# Designing a minibinder for SpoVG, one mutant at a time

The target is the putative septation protein SpoVG from Bacillota.

Target sequence: MKVTAKITKNFTDAGKLKAFATVCLADAFLVTGVRVVACEKGITVFMPSMKDKEDEYRDVCFPIKPELRSQINTAVLNAYDASLKENEPDGE

Starting binder sequence: SKKKLSKKELEKLVEEVVKEGLKKGLEPEEIAGKLSDKLDKSGNSAMEGVKALLKIKGVSDSEKKDIAYNVFMISGEIDLPSEFKKKLAEALS

All structures and binding outcomes here are computed predictions, not measurements.

## 1. Asp37→Glu

The starting design is our first reference. It has no reliably modelled position on the target, so Asp37, in binder helix 2, has no assignable contacts. Which bin does Asp37→Glu belong in: stronger binder, weaker binder, or no change?

Prediction: Stronger binder, and this mutant becomes the reference. The binder now takes up a defined position, with its Glu37 against target Gly15. Glutamate keeps the charge and adds one methylene group, so the extra reach may help it meet this target loop.

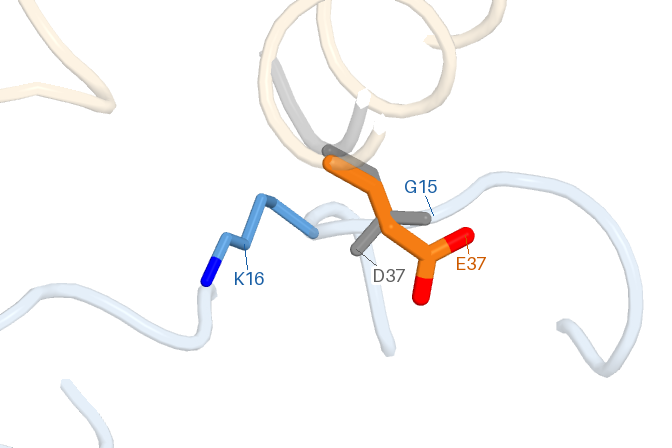
Asp37→Glu near target Gly15 and Lys16, with the old side chain gray, the new one orange and target residues blue. Only one of the repeated predictions is pictured each time, with dashes for its possible hydrogen bonds; the text counts only contacts that most of the models share.

## 2. Gly33→Thr, Pro81→Arg and Lys85→Tyr

Binder Gly33, in helix 2, makes a backbone-to-backbone hydrogen bond with target Lys16. In binder helix 5, Pro81 rests on target Tyr57, Arg58 and Asp59, and Lys85 forms a salt bridge with target Glu56. How would you characterise the effect of these mutations on binding?

Prediction: Unfavourable; modelled binding suffers greatly, and the reference stays. No dependable complex emerges. Larger side chains at 33 and 81 could crowd the target, and tyrosine cannot keep the salt bridge, but their effects cannot be separated here.

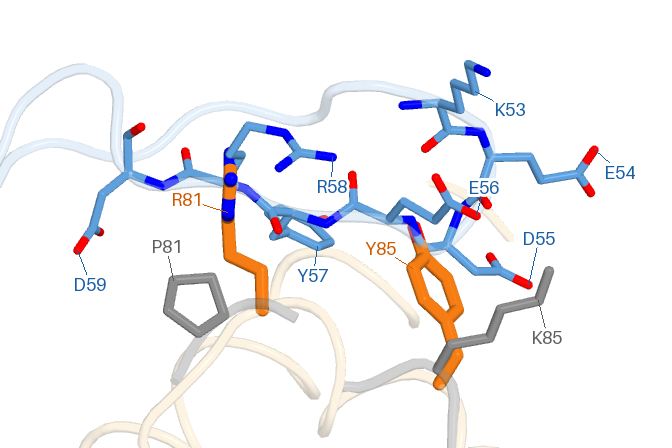
Pro81→Arg and Lys85→Tyr, laid onto the reference pose beside target Lys53 through Asp59.

## 3. Gly33→Tyr, Lys34→Tyr and Met73→Val

Binder Gly33 bonds to the backbone of target Lys16. Its neighbour Lys34 packs against and hydrogen-bonds to target Asp13 and Ala14, also pairing with the aspartate's charge. Met73, in binder helix 4, only grazes target Cys39 and Phe46. Is it true that these mutations would impair recognition of the target?

Prediction: True, recognition is expected to be severely impaired, so none is kept. The binder can no longer be placed with confidence. Two bulky rings may not fit against the target loop, though valine could also contribute.

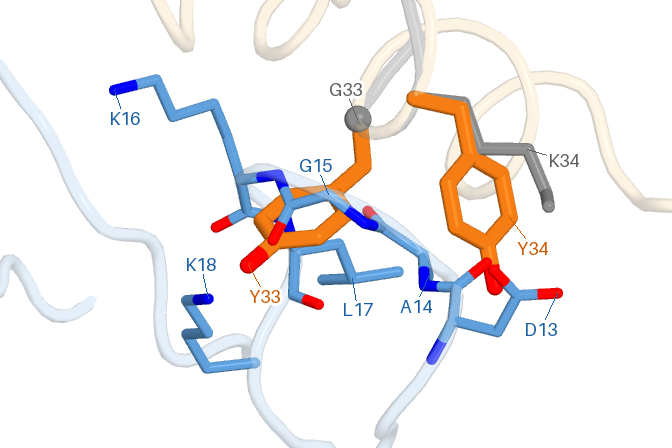
Gly33→Tyr and Lys34→Tyr, laid onto the reference pose beside target Asp13 through Lys18.

## 4. Lys34→Pro

Here binder Lys34, with its salt bridge to target Asp13 and backbone bond to target Ala14, changes alone. Does the Lys34→Pro mutant bind less or more avidly than the reference?

Prediction: Far less avidly, as computed, so lysine stays. The mutant finds no settled arrangement on the target. Proline lacks both a positive charge and a backbone amide hydrogen, so it probably gives up the salt bridge while distorting helix 2.

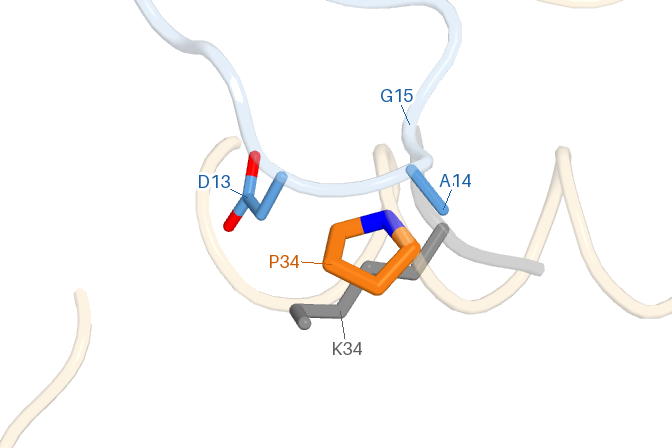
Lys34→Pro beside target Asp13, Ala14 and Gly15.

## 5. Met73→Arg and Pro81→Ala

Binder Met73 scarcely reaches target Cys39 and Phe46, while binder Pro81 lies on the target strand from Tyr57 to Asp59. Say we engineer both mutations into the binder. Gain, loss, or no real change in binding?

Prediction: A modelled gain, and both join the reference. Arg73 packs against target Phe46. Ala81 keeps the strand contacts and adds a backbone hydrogen bond to target Asp59, plausibly using the amide hydrogen that proline lacks.

Elsewhere, binder Glu29 meets target Leu17 and binder Leu80 meets target Asp59. Binder Lys65 trades packing on target Asp55 for a hydrogen bond to its backbone, and binder Lys85 loses its salt bridge. Either mutation, or both, could be responsible.

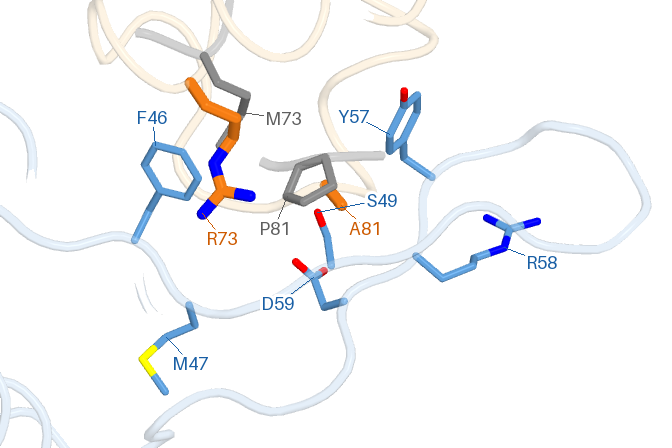
Met73→Arg and Pro81→Ala with target Phe46, Tyr57, Arg58 and Asp59.

## 6. Ser62→His and Arg73→Tyr

In binder helix 4, Ser62 brushes target Lys51 and Asp55, and Arg73 leans on target Phe46. How does this mutant fare compared with the reference?

Prediction: It fares far worse in the model and is dropped. Yet His62 hydrogen-bonds to target Lys51 and Asp55, and Tyr73 retains target Phe46 while bonding to the backbone of target Met47. Meanwhile, binder Glu29 leaves target Leu17 and Phe20 for Arg35. That shift, or the loss of arginine's charge at 73, may outweigh the new bonds.

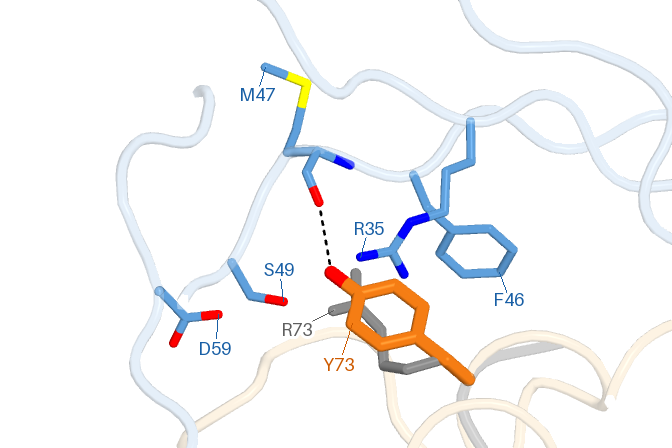
Arg73→Tyr among target Arg35, Phe46, Met47, Ser49 and Asp59.

## 7. Glu30→Phe, Asp40→Ser and Lys65→Thr

In binder helix 2, Glu30 sits against target Phe11 and Ala14, and Asp40 forms a salt bridge with target Lys16, though close to the like-charged target Glu40. Lys65, in binder helix 4, bonds to the backbone of target Asp55 and pairs with target Glu56. Where does this mutant sort: stronger binder, weaker binder, or no change?

Prediction: A much weaker binder is expected, and the reference stands. No credible docking remains. Removing two salt bridges could explain this, as could the ring at 30.

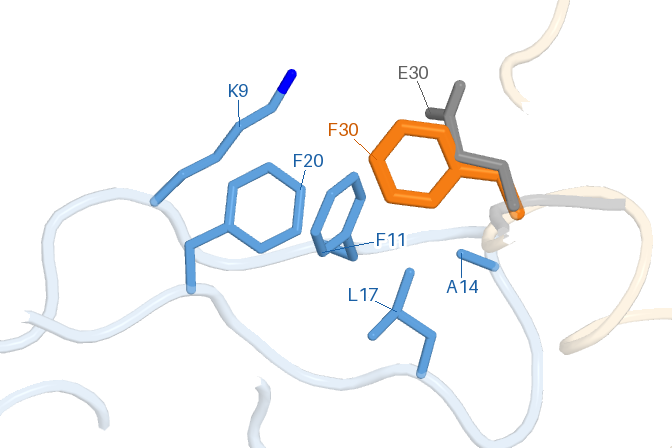
Glu30→Phe, laid onto the reference pose near target Phe11, Ala14, Leu17 and Phe20.

## 8. Glu27→Ser, Ile74→Leu and Leu80→Lys

In the binder's loops, Glu27 has no lasting target contact, and Leu80 touches target Asp59 and Phe62. Ile74, in binder helix 4, lies against target Lys16. How would you characterise the combined effect of these mutations?

Prediction: Favourable; computed binding improves, and all three carry forward. Leu74 packs against target Val37 and makes a backbone hydrogen bond to target Lys16. Ser27 still has no steady partner, and Lys80 only skims target Asp59.

Binder Ser36 gains a hydrogen bond to target Lys16, and binder Arg73 bonds to target Ser49 and the Met47 backbone. Binder Lys34 loses its bond to the backbone of target Asp13, and binder Asp40 its packing on target Lys16. Leucine's shape may suit the hydrophobic Val37, but its contribution is not isolated.

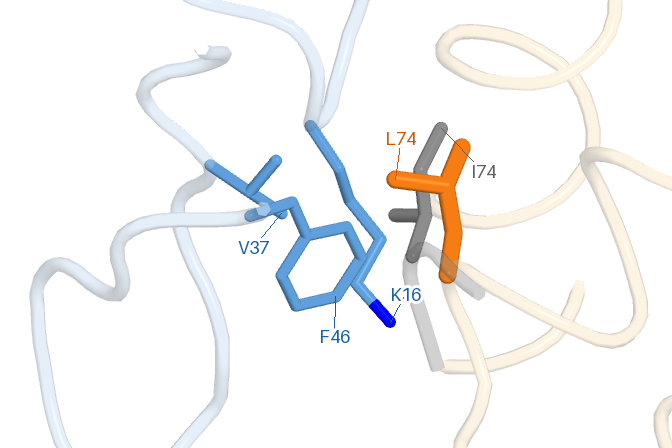
Ile74→Leu with target Lys16, Val37 and Phe46.

## 9. Glu30→Lys

Binder Glu30 rests on target Phe11 and Ala14. Consider the statement that reversing its charge with Glu30→Lys would impair recognition. True?

Prediction: True, modelled recognition is badly impaired, and glutamate stays. The mutant has no trustworthy binding position. Glu30 shows no salt bridge to lose, so its contacts do not readily explain the size of the effect.

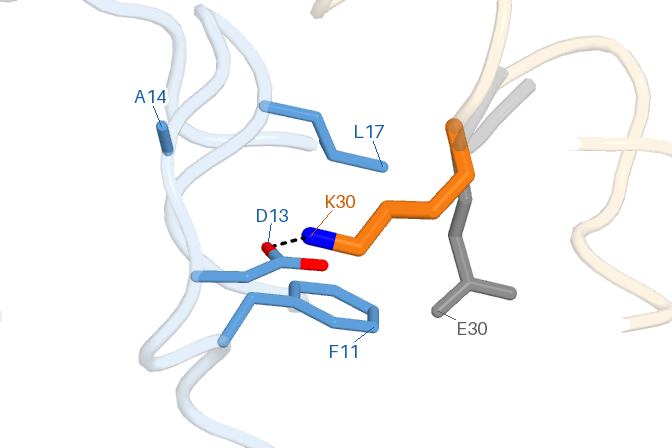
Glu30→Lys near target Phe11, Asp13, Ala14 and Leu17.

## 10. Asp66→Glu

Asp66, in binder helix 4, forms a salt bridge with target Lys51 and a hydrogen bond with target Tyr57. Would you say the Asp66→Glu mutant binds less or more avidly than the reference?

Prediction: More avidly, as modelled, making it the new reference. Glu66 itself loses both bonds and merely grazes target Tyr57. However, binder Lys65 gains a salt bridge with target Glu54, binder Ser82 a backbone-to-backbone bond with target Tyr57, and binder Phe84 a contact with target Asp55. Releasing the old bonds may let helices 4 and 5 settle more closely.

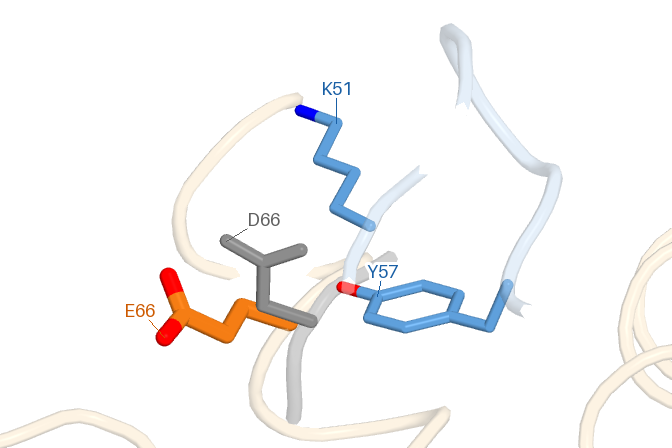
Asp66→Glu beside target Lys51 and Tyr57.

## 11. Glu37→Asp

Binder Glu37 lies against target Gly15. Say we engineer the original aspartate back in. Gain, loss, or no real change in binding?

Prediction: A large computed loss, so Glu37 remains. Asp37 still touches target Gly15, leaving the contacts unable to explain the difference. The preference for the longer side chain nevertheless agrees with the first mutant.

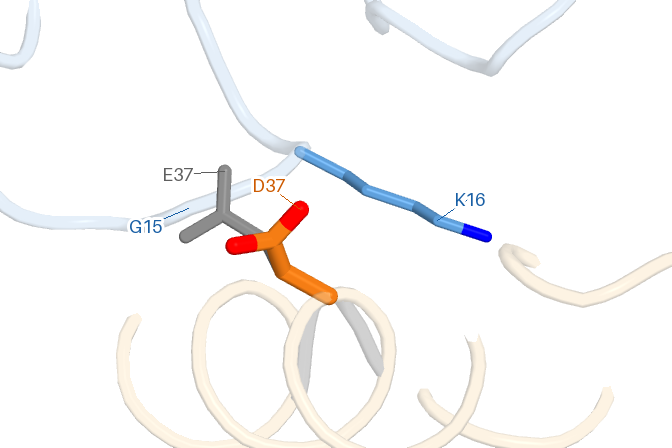
Glu37→Asp beside target Gly15 and Lys16.

## 12. Glu29→Trp

Glu29, in binder helix 2, packs against target Leu17 and Phe20 and forms a salt bridge with target Arg35. Briefly, how does Glu29→Trp fare relative to the reference?

Prediction: It is expected to fare far worse and is set aside. No convincing complex forms in the model. Although the hydrophobic neighbours might seem to suit tryptophan, it removes the charge pair and is probably too bulky.

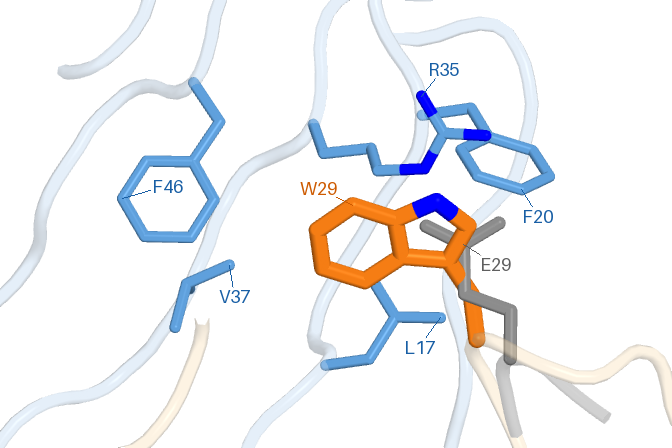
Glu29→Trp among target Leu17, Phe20, Arg35, Val37 and Phe46.

## 13. Glu30→Phe

Binder Glu30, which touches target Phe11 and Ala14, now becomes phenylalanine without accompanying mutations. Which bin fits: stronger binder, weaker binder, or no change?

Prediction: A much weaker binder by computation, leaving the reference unchanged. Its placement on the target is uncertain. This mutation might therefore have sufficed to undermine mutant 7, although the background differs. Since lysine also fails, the site seems to favour glutamate's combination of shape and charge.

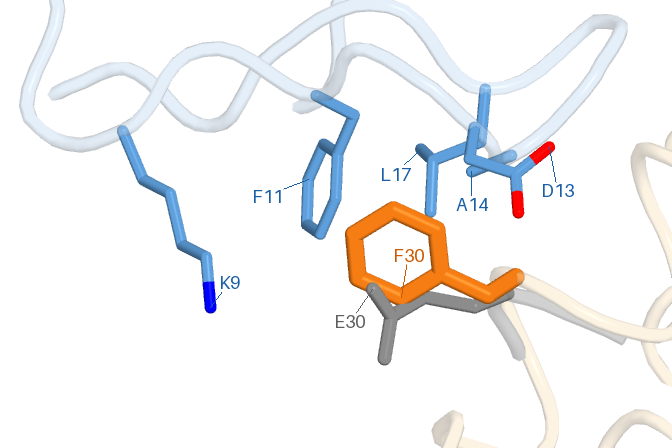
Glu30→Phe, laid onto the reference pose near target Lys9, Phe11, Ala14 and Leu17.

## 14. Gly33→Ala

Binder Gly33 hydrogen-bonds to target Lys16, backbone to backbone. Gly33→Ala adds a methyl group. How would you characterise its effect on binding?

Prediction: Unfavourable; predicted binding suffers heavily, and glycine stays. The binder loses its well-defined position. Helix 2 probably approaches the target loop too closely to admit even a methyl.

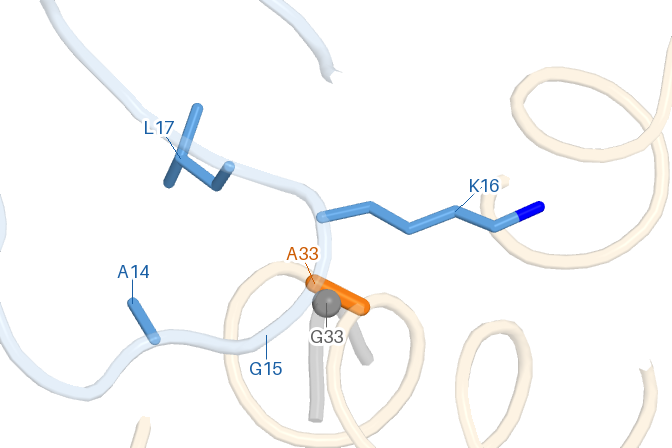
Gly33→Ala beside target Ala14, Gly15, Lys16 and Leu17.

## 15. Gly33→Val

Gly33→Val puts a branched side chain where the binder's backbone bonds to target Lys16. Is it true that this would impair recognition?

Prediction: True, computed recognition is greatly impaired, and the reference holds. Again no reliable complex appears. Lack of room would explain both alanine and valine, and fits the combined mutants carrying threonine or tyrosine here.

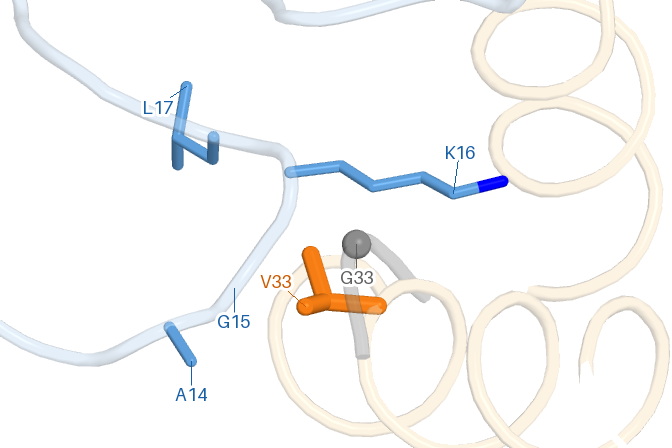
Gly33→Val beside target Ala14 through Leu17.

## 16. Ala81→Ile

Binder Ala81 sits on target Tyr57, Arg58 and Asp59, with a backbone hydrogen bond to that aspartate. Does Ala81→Ile bind less or more avidly than the reference?

Prediction: Far less avidly in the model, so alanine is kept. Ile81 still touches target Arg58 and Asp59 but loses Tyr57 and the hydrogen bond. The contacts that binder Lys65, Ser82 and Phe84 gain in mutant 10 also disappear, suggesting that isoleucine wedges helix 5 away from the strand.

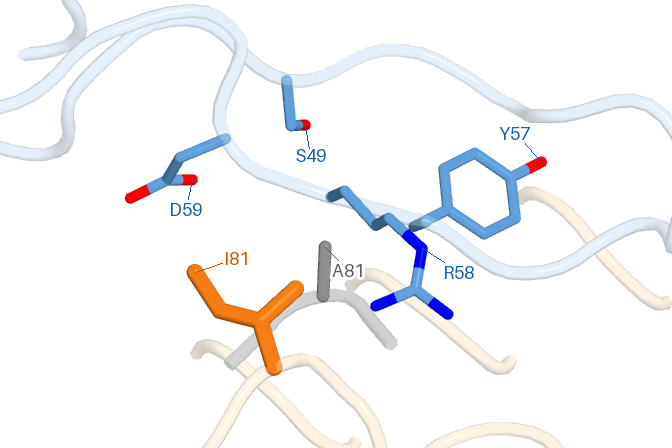
Ala81→Ile with target Ser49, Tyr57, Arg58 and Asp59.

## What this target wants from a binder

The best design is mutant 10, predicted to bind far better than the start. It carries Glu27→Ser, Asp37→Glu, Asp66→Glu, Met73→Arg, Ile74→Leu, Leu80→Lys and Pro81→Ala.

Final binder sequence: SKKKLSKKELEKLVEEVVKEGLKKGLSPEEIAGKLSEKLDKSGNSAMEGVKALLKIKGVSDSEKKEIAYNVFRLSGEIDKASEFKKKLAEALS

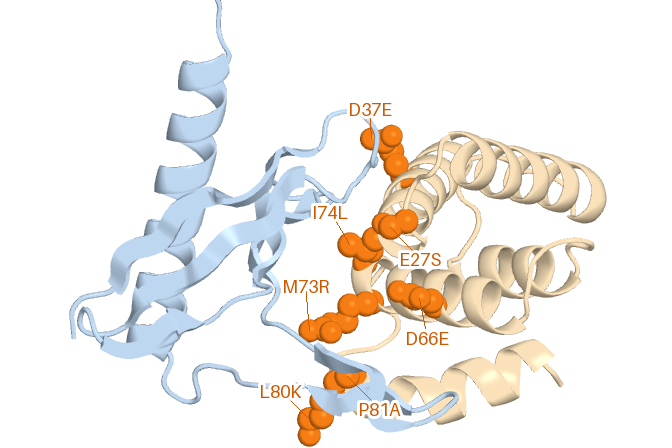
The final complex, with the target pale blue, the binder pale orange and side chains that differ from the start as orange spheres.

The predictions favour binder helix 2 lying tightly along the target loop from Asp13 to Leu17. That calls for glycine at 33, lysine at 34 facing target Asp13, and glutamates at 29, 30 and 37, the first paired with target Arg35. Binder Ser36 and Asp40 offer polar partners to target Lys16, and binder Lys24 also pairs with target Asp13.

In binder helices 4 and 5, the predictions favour glutamate over aspartate at 66 and a small alanine at 81, where the binder backbone bonds to target Tyr57 and Asp59. Binder Arg73 reaches target Phe46, Ser49 and Asp59, and binder Leu74 covers target Val37, though neither is tested alone. Binder Lys65 and Lys85 complement the target's acidic Glu54 to Glu56, with binder Tyr69, Phe84 and Leu88 packing nearby.

The predictions argue against any side chain at 33, proline at 34, aromatic rings at 29 or 30, lysine at 30, aspartate at 37 and bulk at 81. They also favour judging the whole interface, since a mutated residue can gain bonds while the design worsens, or lose them while it improves.